A site crowded with arginines is awkward for a binder: their charged tips need water or polar partners, while their long stems can pack against hydrocarbon. This site, on a BON domain-containing protein from an Anaerolineae bacterium, mixed such residues with aromatic rings across helices, strands and loops. Every structure and effect described here came from computer prediction, not measurement.

Target sequence: METTVKTRPDEDILEDIREFIRGYDPLKRDRGHLQYTSDKGHVVLIGHTRTTKSRRVLVDNVPDIPGVVSVDSAHLYDDESLRFEVGRVLPRGTFVRVNYGTVVITGTLPKGVEEKAVIEAVKAVPGVRADKVVTEFI

Starting 74-residue minibinder: QELSEDEIYQILQRILDNNPEAADLFIHMFNGFMAQFLEEIEELEDLSEEQIEEEFEDAIESFIYMFIQYELNQ

The predicted pose of the binder on its target:
């Protein structure tokens, strides 16, 4: 496929991204948690998918849309990776659920561990919605 | 990606056998992974048992790959 030129209007690029997302059911379910822009074909993808596979499908296919010059996905995250990174910083006895970057931490804090310290460590994980970290310790 | 499923599990087993702290971390994180996976599958409609198994295999492979990468980069 050779194409050439082009300056496609950014609105046409954005509509093709929207149609791609609607055409792949996992991303269609994620769509309310995704934001994307295009400025002269420089696309930025931001937000959260449920799975790493869905994030990679989006990142791998947007560059094939006619008119796309580059794709920046530095602020596109997925809940599977976030659950891993948050779980890695949690004290034993606690657990995490993640839903589009919102984090709920449950379980029992070990002696000597302050709840505030746990919350701050979780908020520091890139992609966690810092105003959406909730604890429900027993 | 290039490693077969059997190779990934062999690497995981070696990490867990050689490092009690890694084994403890794995159990902690695996329990969270399983709890959320089971909740998500209950929310999905119309998946066959074969589709559920495929979703589980994709998810657990991703989890184990991330765990191995974390431990090998320590």

The starting binder engaged mainly through its second and third helices. Its Met29, Phe63, Met66, Phe67 and Tyr70 surrounded the target's Phe84, while its Asp24, Glu39 and Asp58 formed salt bridges with the target's Arg92, Arg97 and Lys53, respectively.

## Variant 1: positions 32 and 33

With G32Q+F33V, the predicted verdict for binding was improvement. In the second helix, Gly32 had only grazed the target's Arg83 and Phe95. Gln32 packed against both and hydrogen-bonded to the backbone of strand residues Thr94 and Val96, a good use of an amide. Val33, like Phe33, just brushed Arg83. The new bonds plausibly helped, though neither replacement was tested alone. Both were carried forward.

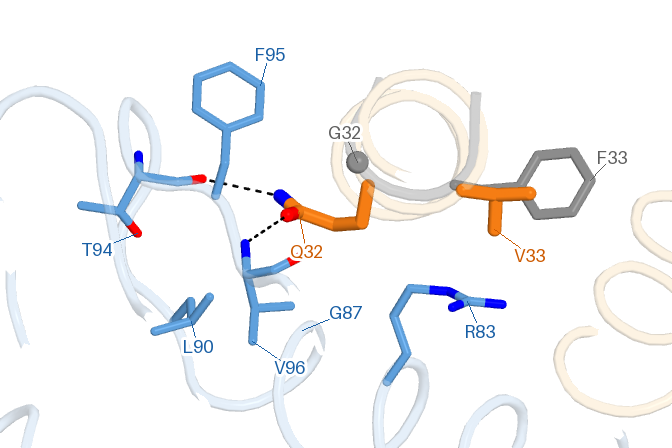
G32Q+F33V near the target's Arg83, Thr94, Phe95 and Val96, with old side chains gray, new ones orange and target residues blue. Only one of the repeated predictions is pictured each time, with dashes for its possible hydrogen bonds; the discussion ignores those that don't recur across predictions.

## Variant 2: position 33

V33Y rendered the binder far weaker in the prediction and was dropped. Val33 had made only marginal contact with the target's Arg83, and with tyrosine no reliable complex emerged. Crowding is possible, although the starting design had accommodated phenylalanine here, next to Gly32.

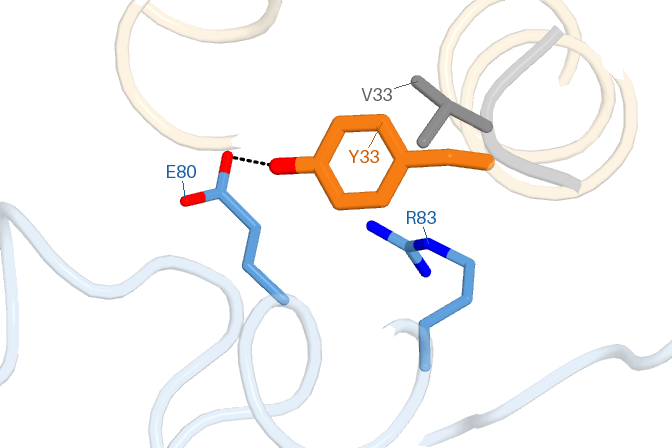
V33Y beside the target's Glu80 and Arg83.

## Variant 3: position 63

When the binder took on F63D, its modelled engagement was roughly preserved. Phe63, in the third helix, had packed on the target's Phe84, whereas aspartate hardly reached that ring or Arg83. The binder's Gln36 also lost its hydrogen bond to Arg83. Position 63 therefore seemed a minor part of the hydrophobic cluster, but with no gain, phenylalanine stayed.

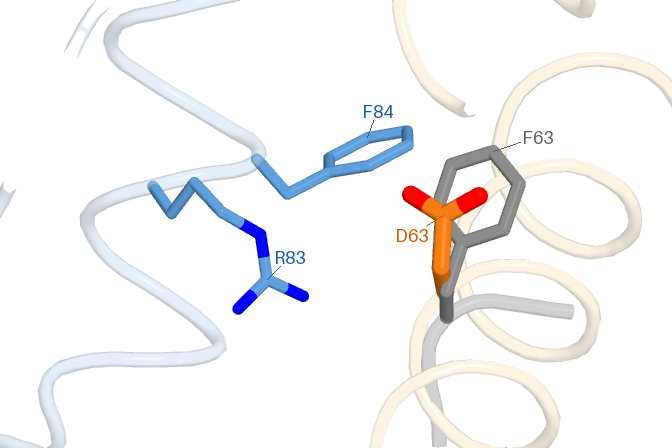
F63D beside the target's Arg83 and Phe84.

## Variant 4: position 67

Engineered into the best design so far, F67M sharply loosened predicted binding and was rejected. Phe67, one turn along from Phe63, had also rested on the target's Phe84, but methionine left the binder without a dependable placement. Since methionine is hydrophobic too, the ring's shape probably mattered.

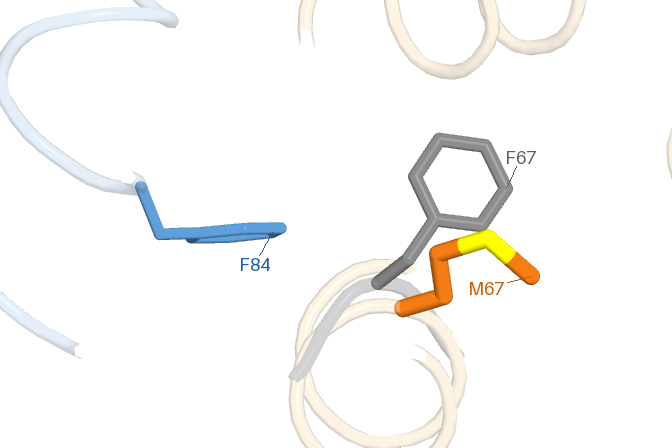
F67M beside the target's Phe84.

## Variant 5: positions 43, 59 and 70

For E43N+A59N+Y70F, the computed verdict was impaired binding, and the set was discarded. Position 43 had no stable target contact either way. Asn59 hydrogen-bonded to the target's Glu80 and Arg83, where alanine had only skimmed Glu80. Phe70 retained tyrosine's packing on Phe84 and Arg88. These contacts did not account for the decline.

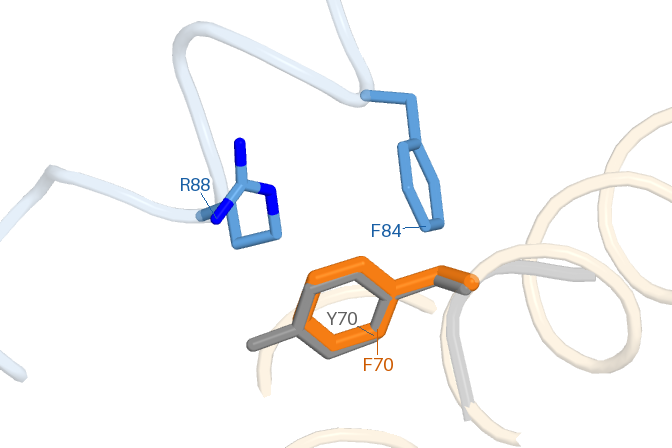
Y70F beside the target's Phe84 and Arg88.

## Variant 6: position 39

E39M left the binder neither more nor less potent in the prediction, so glutamate stayed. Methionine gave up the salt bridge to the target's Arg97 but still lay against that arginine, and the binder's Gln36 lost its bond to Arg83. The charge pair apparently added little, as is common where water competes.

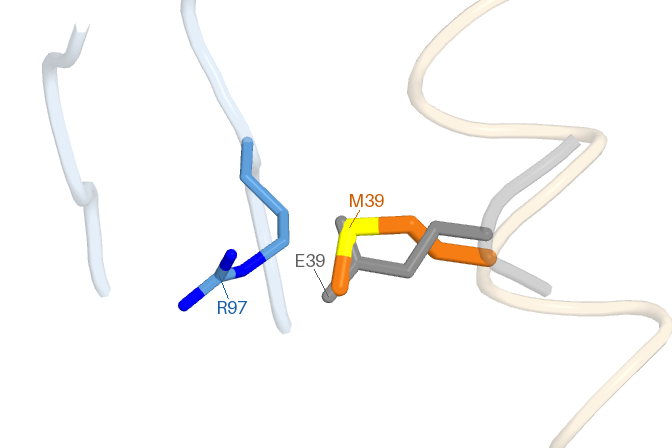
E39M beside the target's Arg97.

## Variant 7: positions 29, 31 and 62

Once the binder took on M29L+N31Q+S62D, its predicted engagement was enhanced. Leu29 covered the target's Phe84, Gly87 and Arg88 as methionine had, and Gln31 stayed at the fringe of Phe95. Asp62 traded serine's hydrogen bond to the target's Glu80 for packing that brought like charges together. Leucine's lower flexibility may have helped, but the contacts offered no clear explanation. All three were kept.

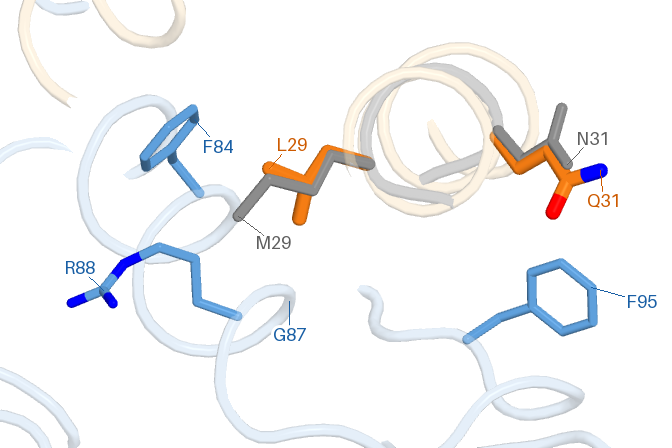
M29L+N31Q near the target's Phe84, Gly87, Arg88 and Phe95.

## Variant 8: position 59

Added to the best design so far, A59S left computed binding about the same and was not adopted. Serine's hydroxyl bonded to the target's Glu80, which alanine had scarcely met. Meanwhile, the binder's Tyr70 lost a hydrogen bond to Arg88 and its His28 lost packing on Leu90, perhaps cancelling any benefit.

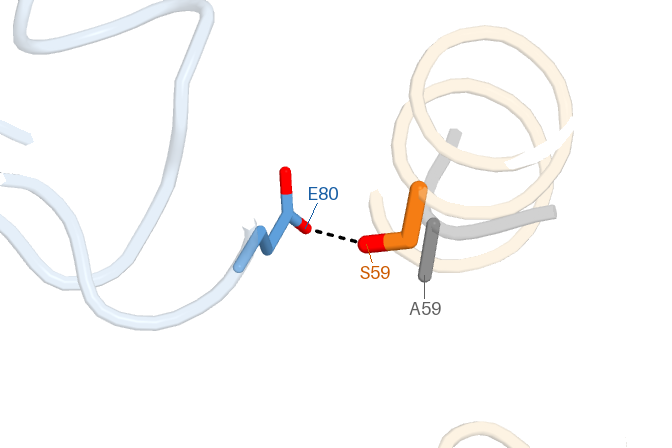
A59S beside the target's Glu80.

## Variant 9: positions 33 and 39

With V33P+E39D, the predicted verdict was severe impairment, and neither was retained. Pro33 packed more closely than valine on the target's Arg83, and Asp39 formed a salt bridge to Arg97, which Glu39 had by then only packed against. Proline lacks the backbone NH that a helix needs, so distortion of the second helix was a likely, though unisolated, cause.

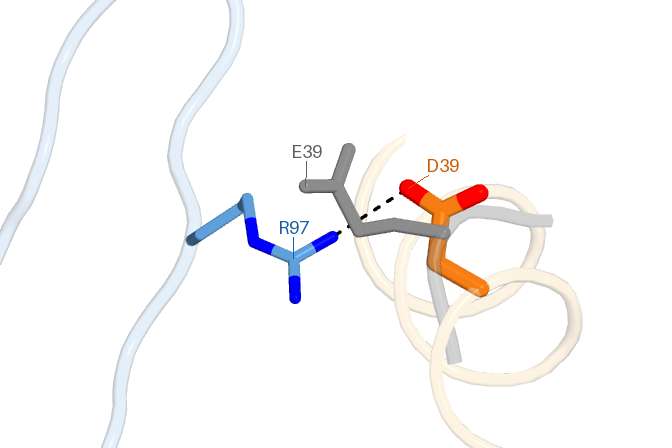
E39D beside the target's Arg97.

## Variant 10: position 25

L25E made the binder less potent in the model, so leucine stayed. Leu25, in the second helix, had lain at the edge of the target's Arg92, and glutamate approached Arg88 and Arg92 without forming a salt bridge. It may have sacrificed hydrophobic support within the binder for nothing in return.

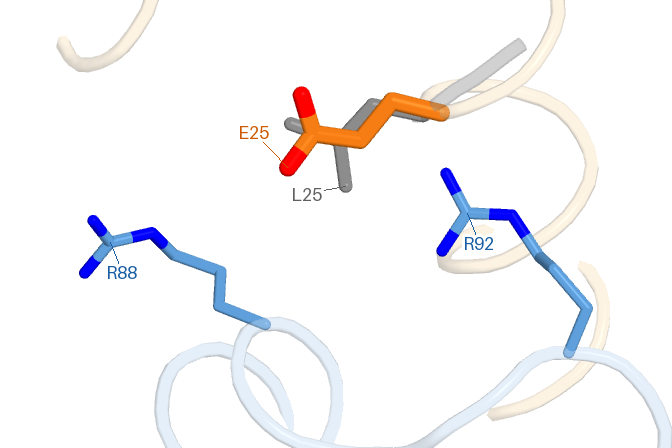
L25E near the target's Arg88 and Arg92.

## Variant 11: positions 24 and 39

When the binder took on D24F+E39L, its expected engagement was impaired, and the pair was dropped. Phe24 replaced a salt bridge to the target's Arg92 with packing, and the binder's His28 lost its contact with that arginine. Leu39 still lay against Arg97. Since methionine had been tolerated at 39, position 24 was the likelier cause.

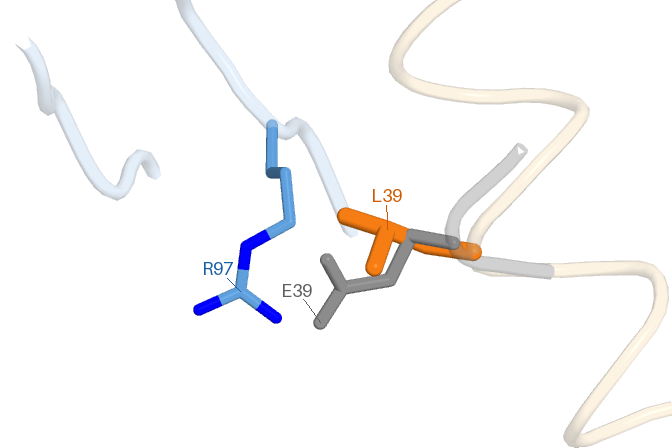
E39L beside the target's Arg97.

## Variant 12: position 67

Built into the best design so far, F67I greatly loosened predicted binding and was rejected. The contact with the target's Phe84 gave way to a complex that could not be modelled with confidence. Both flexible and branched aliphatic side chains had now failed here, suggesting a need for the flat aromatic ring.

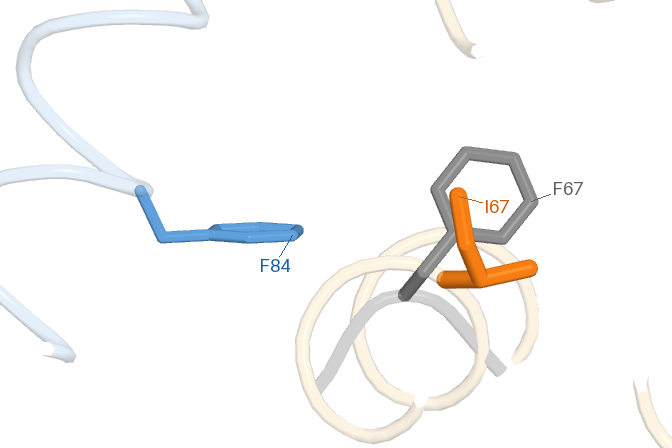
F67I beside the target's Phe84, with the variant laid onto the earlier design's pose.

## Variant 13: positions 25, 31 and 35

For L25I+Q31M+A35Q, the computed verdict was weaker binding, and none was kept. Met31 and Gln35 both packed on the target's Phe95, which their predecessors had only brushed, while Ile25 remained marginal to Arg92. The added contact did not explain the loss. Isoleucine suits helices less well than leucine, but its role was not isolated.

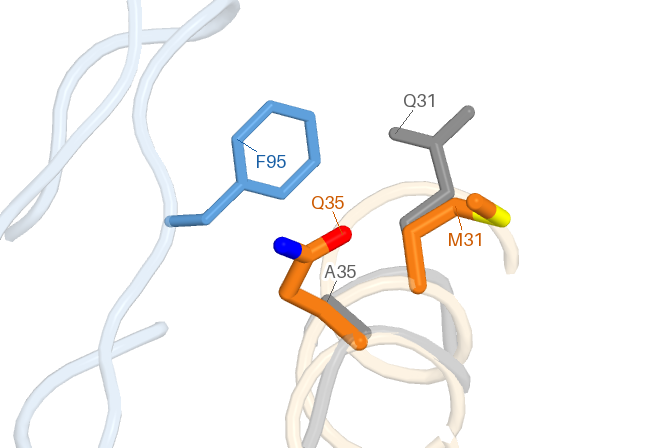
Q31M+A35Q beside the target's Phe95.

## Variant 14: positions 29, 39 and 66

L29I+E39R+M66I rendered the binder less potent in the prediction and was set aside. Ile29 lost leucine's contact with the target's Arg88, and Arg39 put a positive charge beside Arg97. Ile66 kept methionine's contacts with Glu80, Ser81 and Phe84 and added Thr52. Charge repulsion or poorer packing at 29 could each have been responsible.

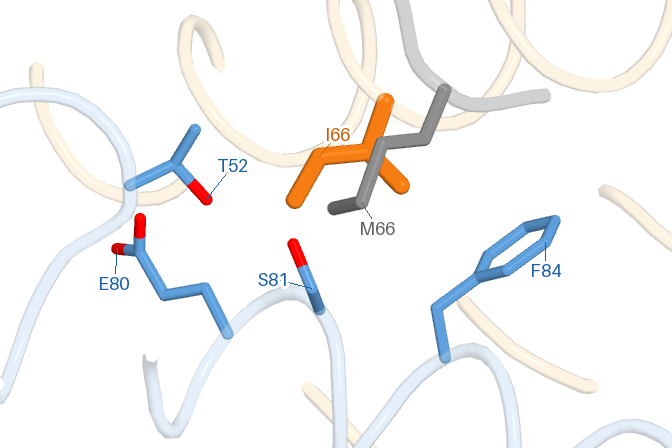
M66I among the target's Thr52, Glu80, Ser81 and Phe84.

## Variant 15: position 56

When the binder took on F56I, its modelled engagement was enhanced, and the replacement was kept. Neither side chain at this third-helix position touched the target consistently. However, the binder's Val33 gained packing and a backbone hydrogen bond with the target's Arg83, Gln32 shifted from Arg83 to Gly87, and His28 let go of Leu90. Repacking within the binder may have reseated its second helix.

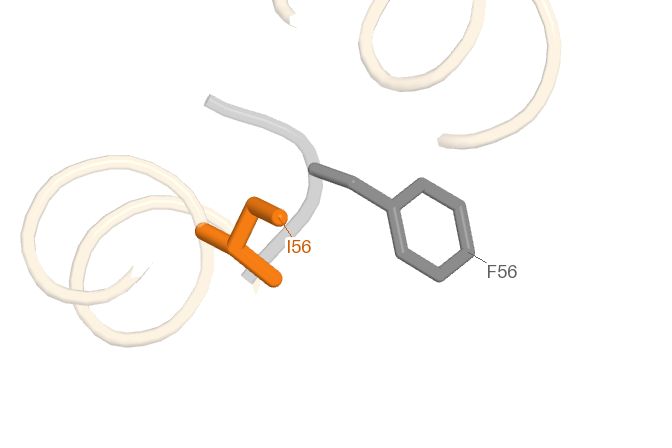
F56I, with no target residue close enough to be drawn.

## Variant 16: positions 2, 7 and 37

Introduced into the best design so far, E2N+E7Q+F37T greatly weakened predicted binding and was discarded. Positions 2 and 7 made no lasting target contacts before or after. Phe37, in the second helix, had packed on the target's Thr51, which the smaller threonine did not hold, and the binder's Val33 lost its grip on Arg83. Losing the ring was the likeliest cause, though two negative charges also disappeared.

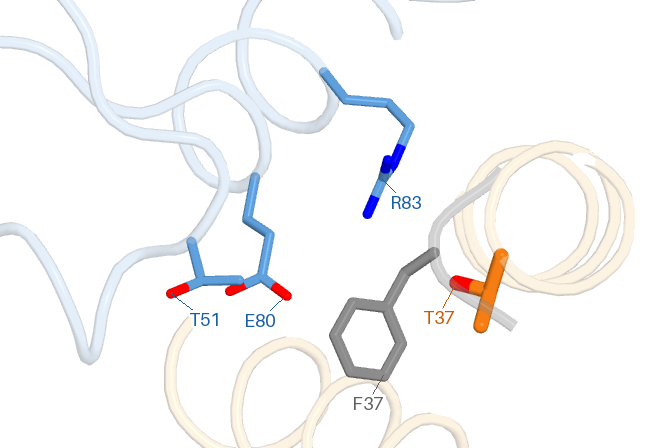
F37T near the target's Thr51, Glu80 and Arg83.

## The resulting design

The best design overall was variant 15, carrying M29L+N31Q+G32Q+F33V+F56I+S62D. It had a confidently modelled interface and far better predicted binding than the start.

Final sequence: QELSEDEIYQILQRILDNNPEAADLFIHLFQQVMAQFLEEIEELEDLSEEQIEEEIEDAIEDFIYMFIQYELNQ

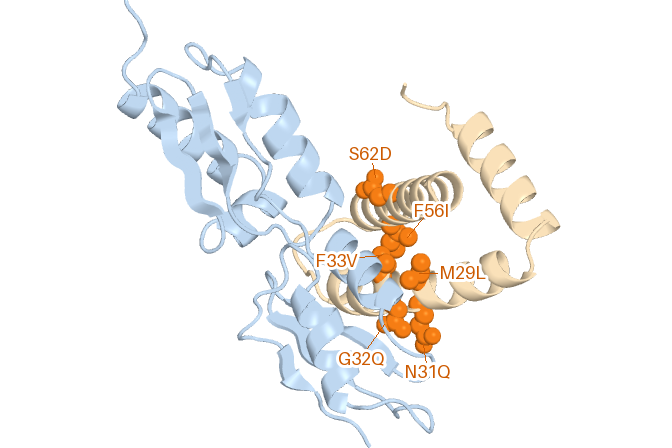
The whole final complex, with the target pale blue, the binder pale orange and side chains that differ from the start as orange spheres.

## What this target wants

The predictions favored a hydrophobic cluster around the target's Phe84, built from the binder's Leu29, Met66, Tyr70 and especially Phe67, with position 63 more forgiving. Beside it, they favored glutamine at 32, bonding to the target's strand backbone, and a compact valine at 33 against Arg83. The binder's Gln36 added bonds to Arg83, Val98 and Asn99, though it was never varied. Isoleucine at 56 helped indirectly, and Leu25 and probably Phe37 were worth keeping.

Around the rim, the final binder's acidic residues met the target's Arg50, Lys53, Arg56, Arg92 and Arg97. Asp24 appeared useful, whereas the charge at 39 was dispensable. The predictions argued against methionine or isoleucine at 67, tyrosine at 33 and glutamate at 25. Less certainly, they disfavored proline at 33 and a positive charge facing Arg97. Extra contacts with the target's Glu80 or Phe95 did not reliably improve predicted binding.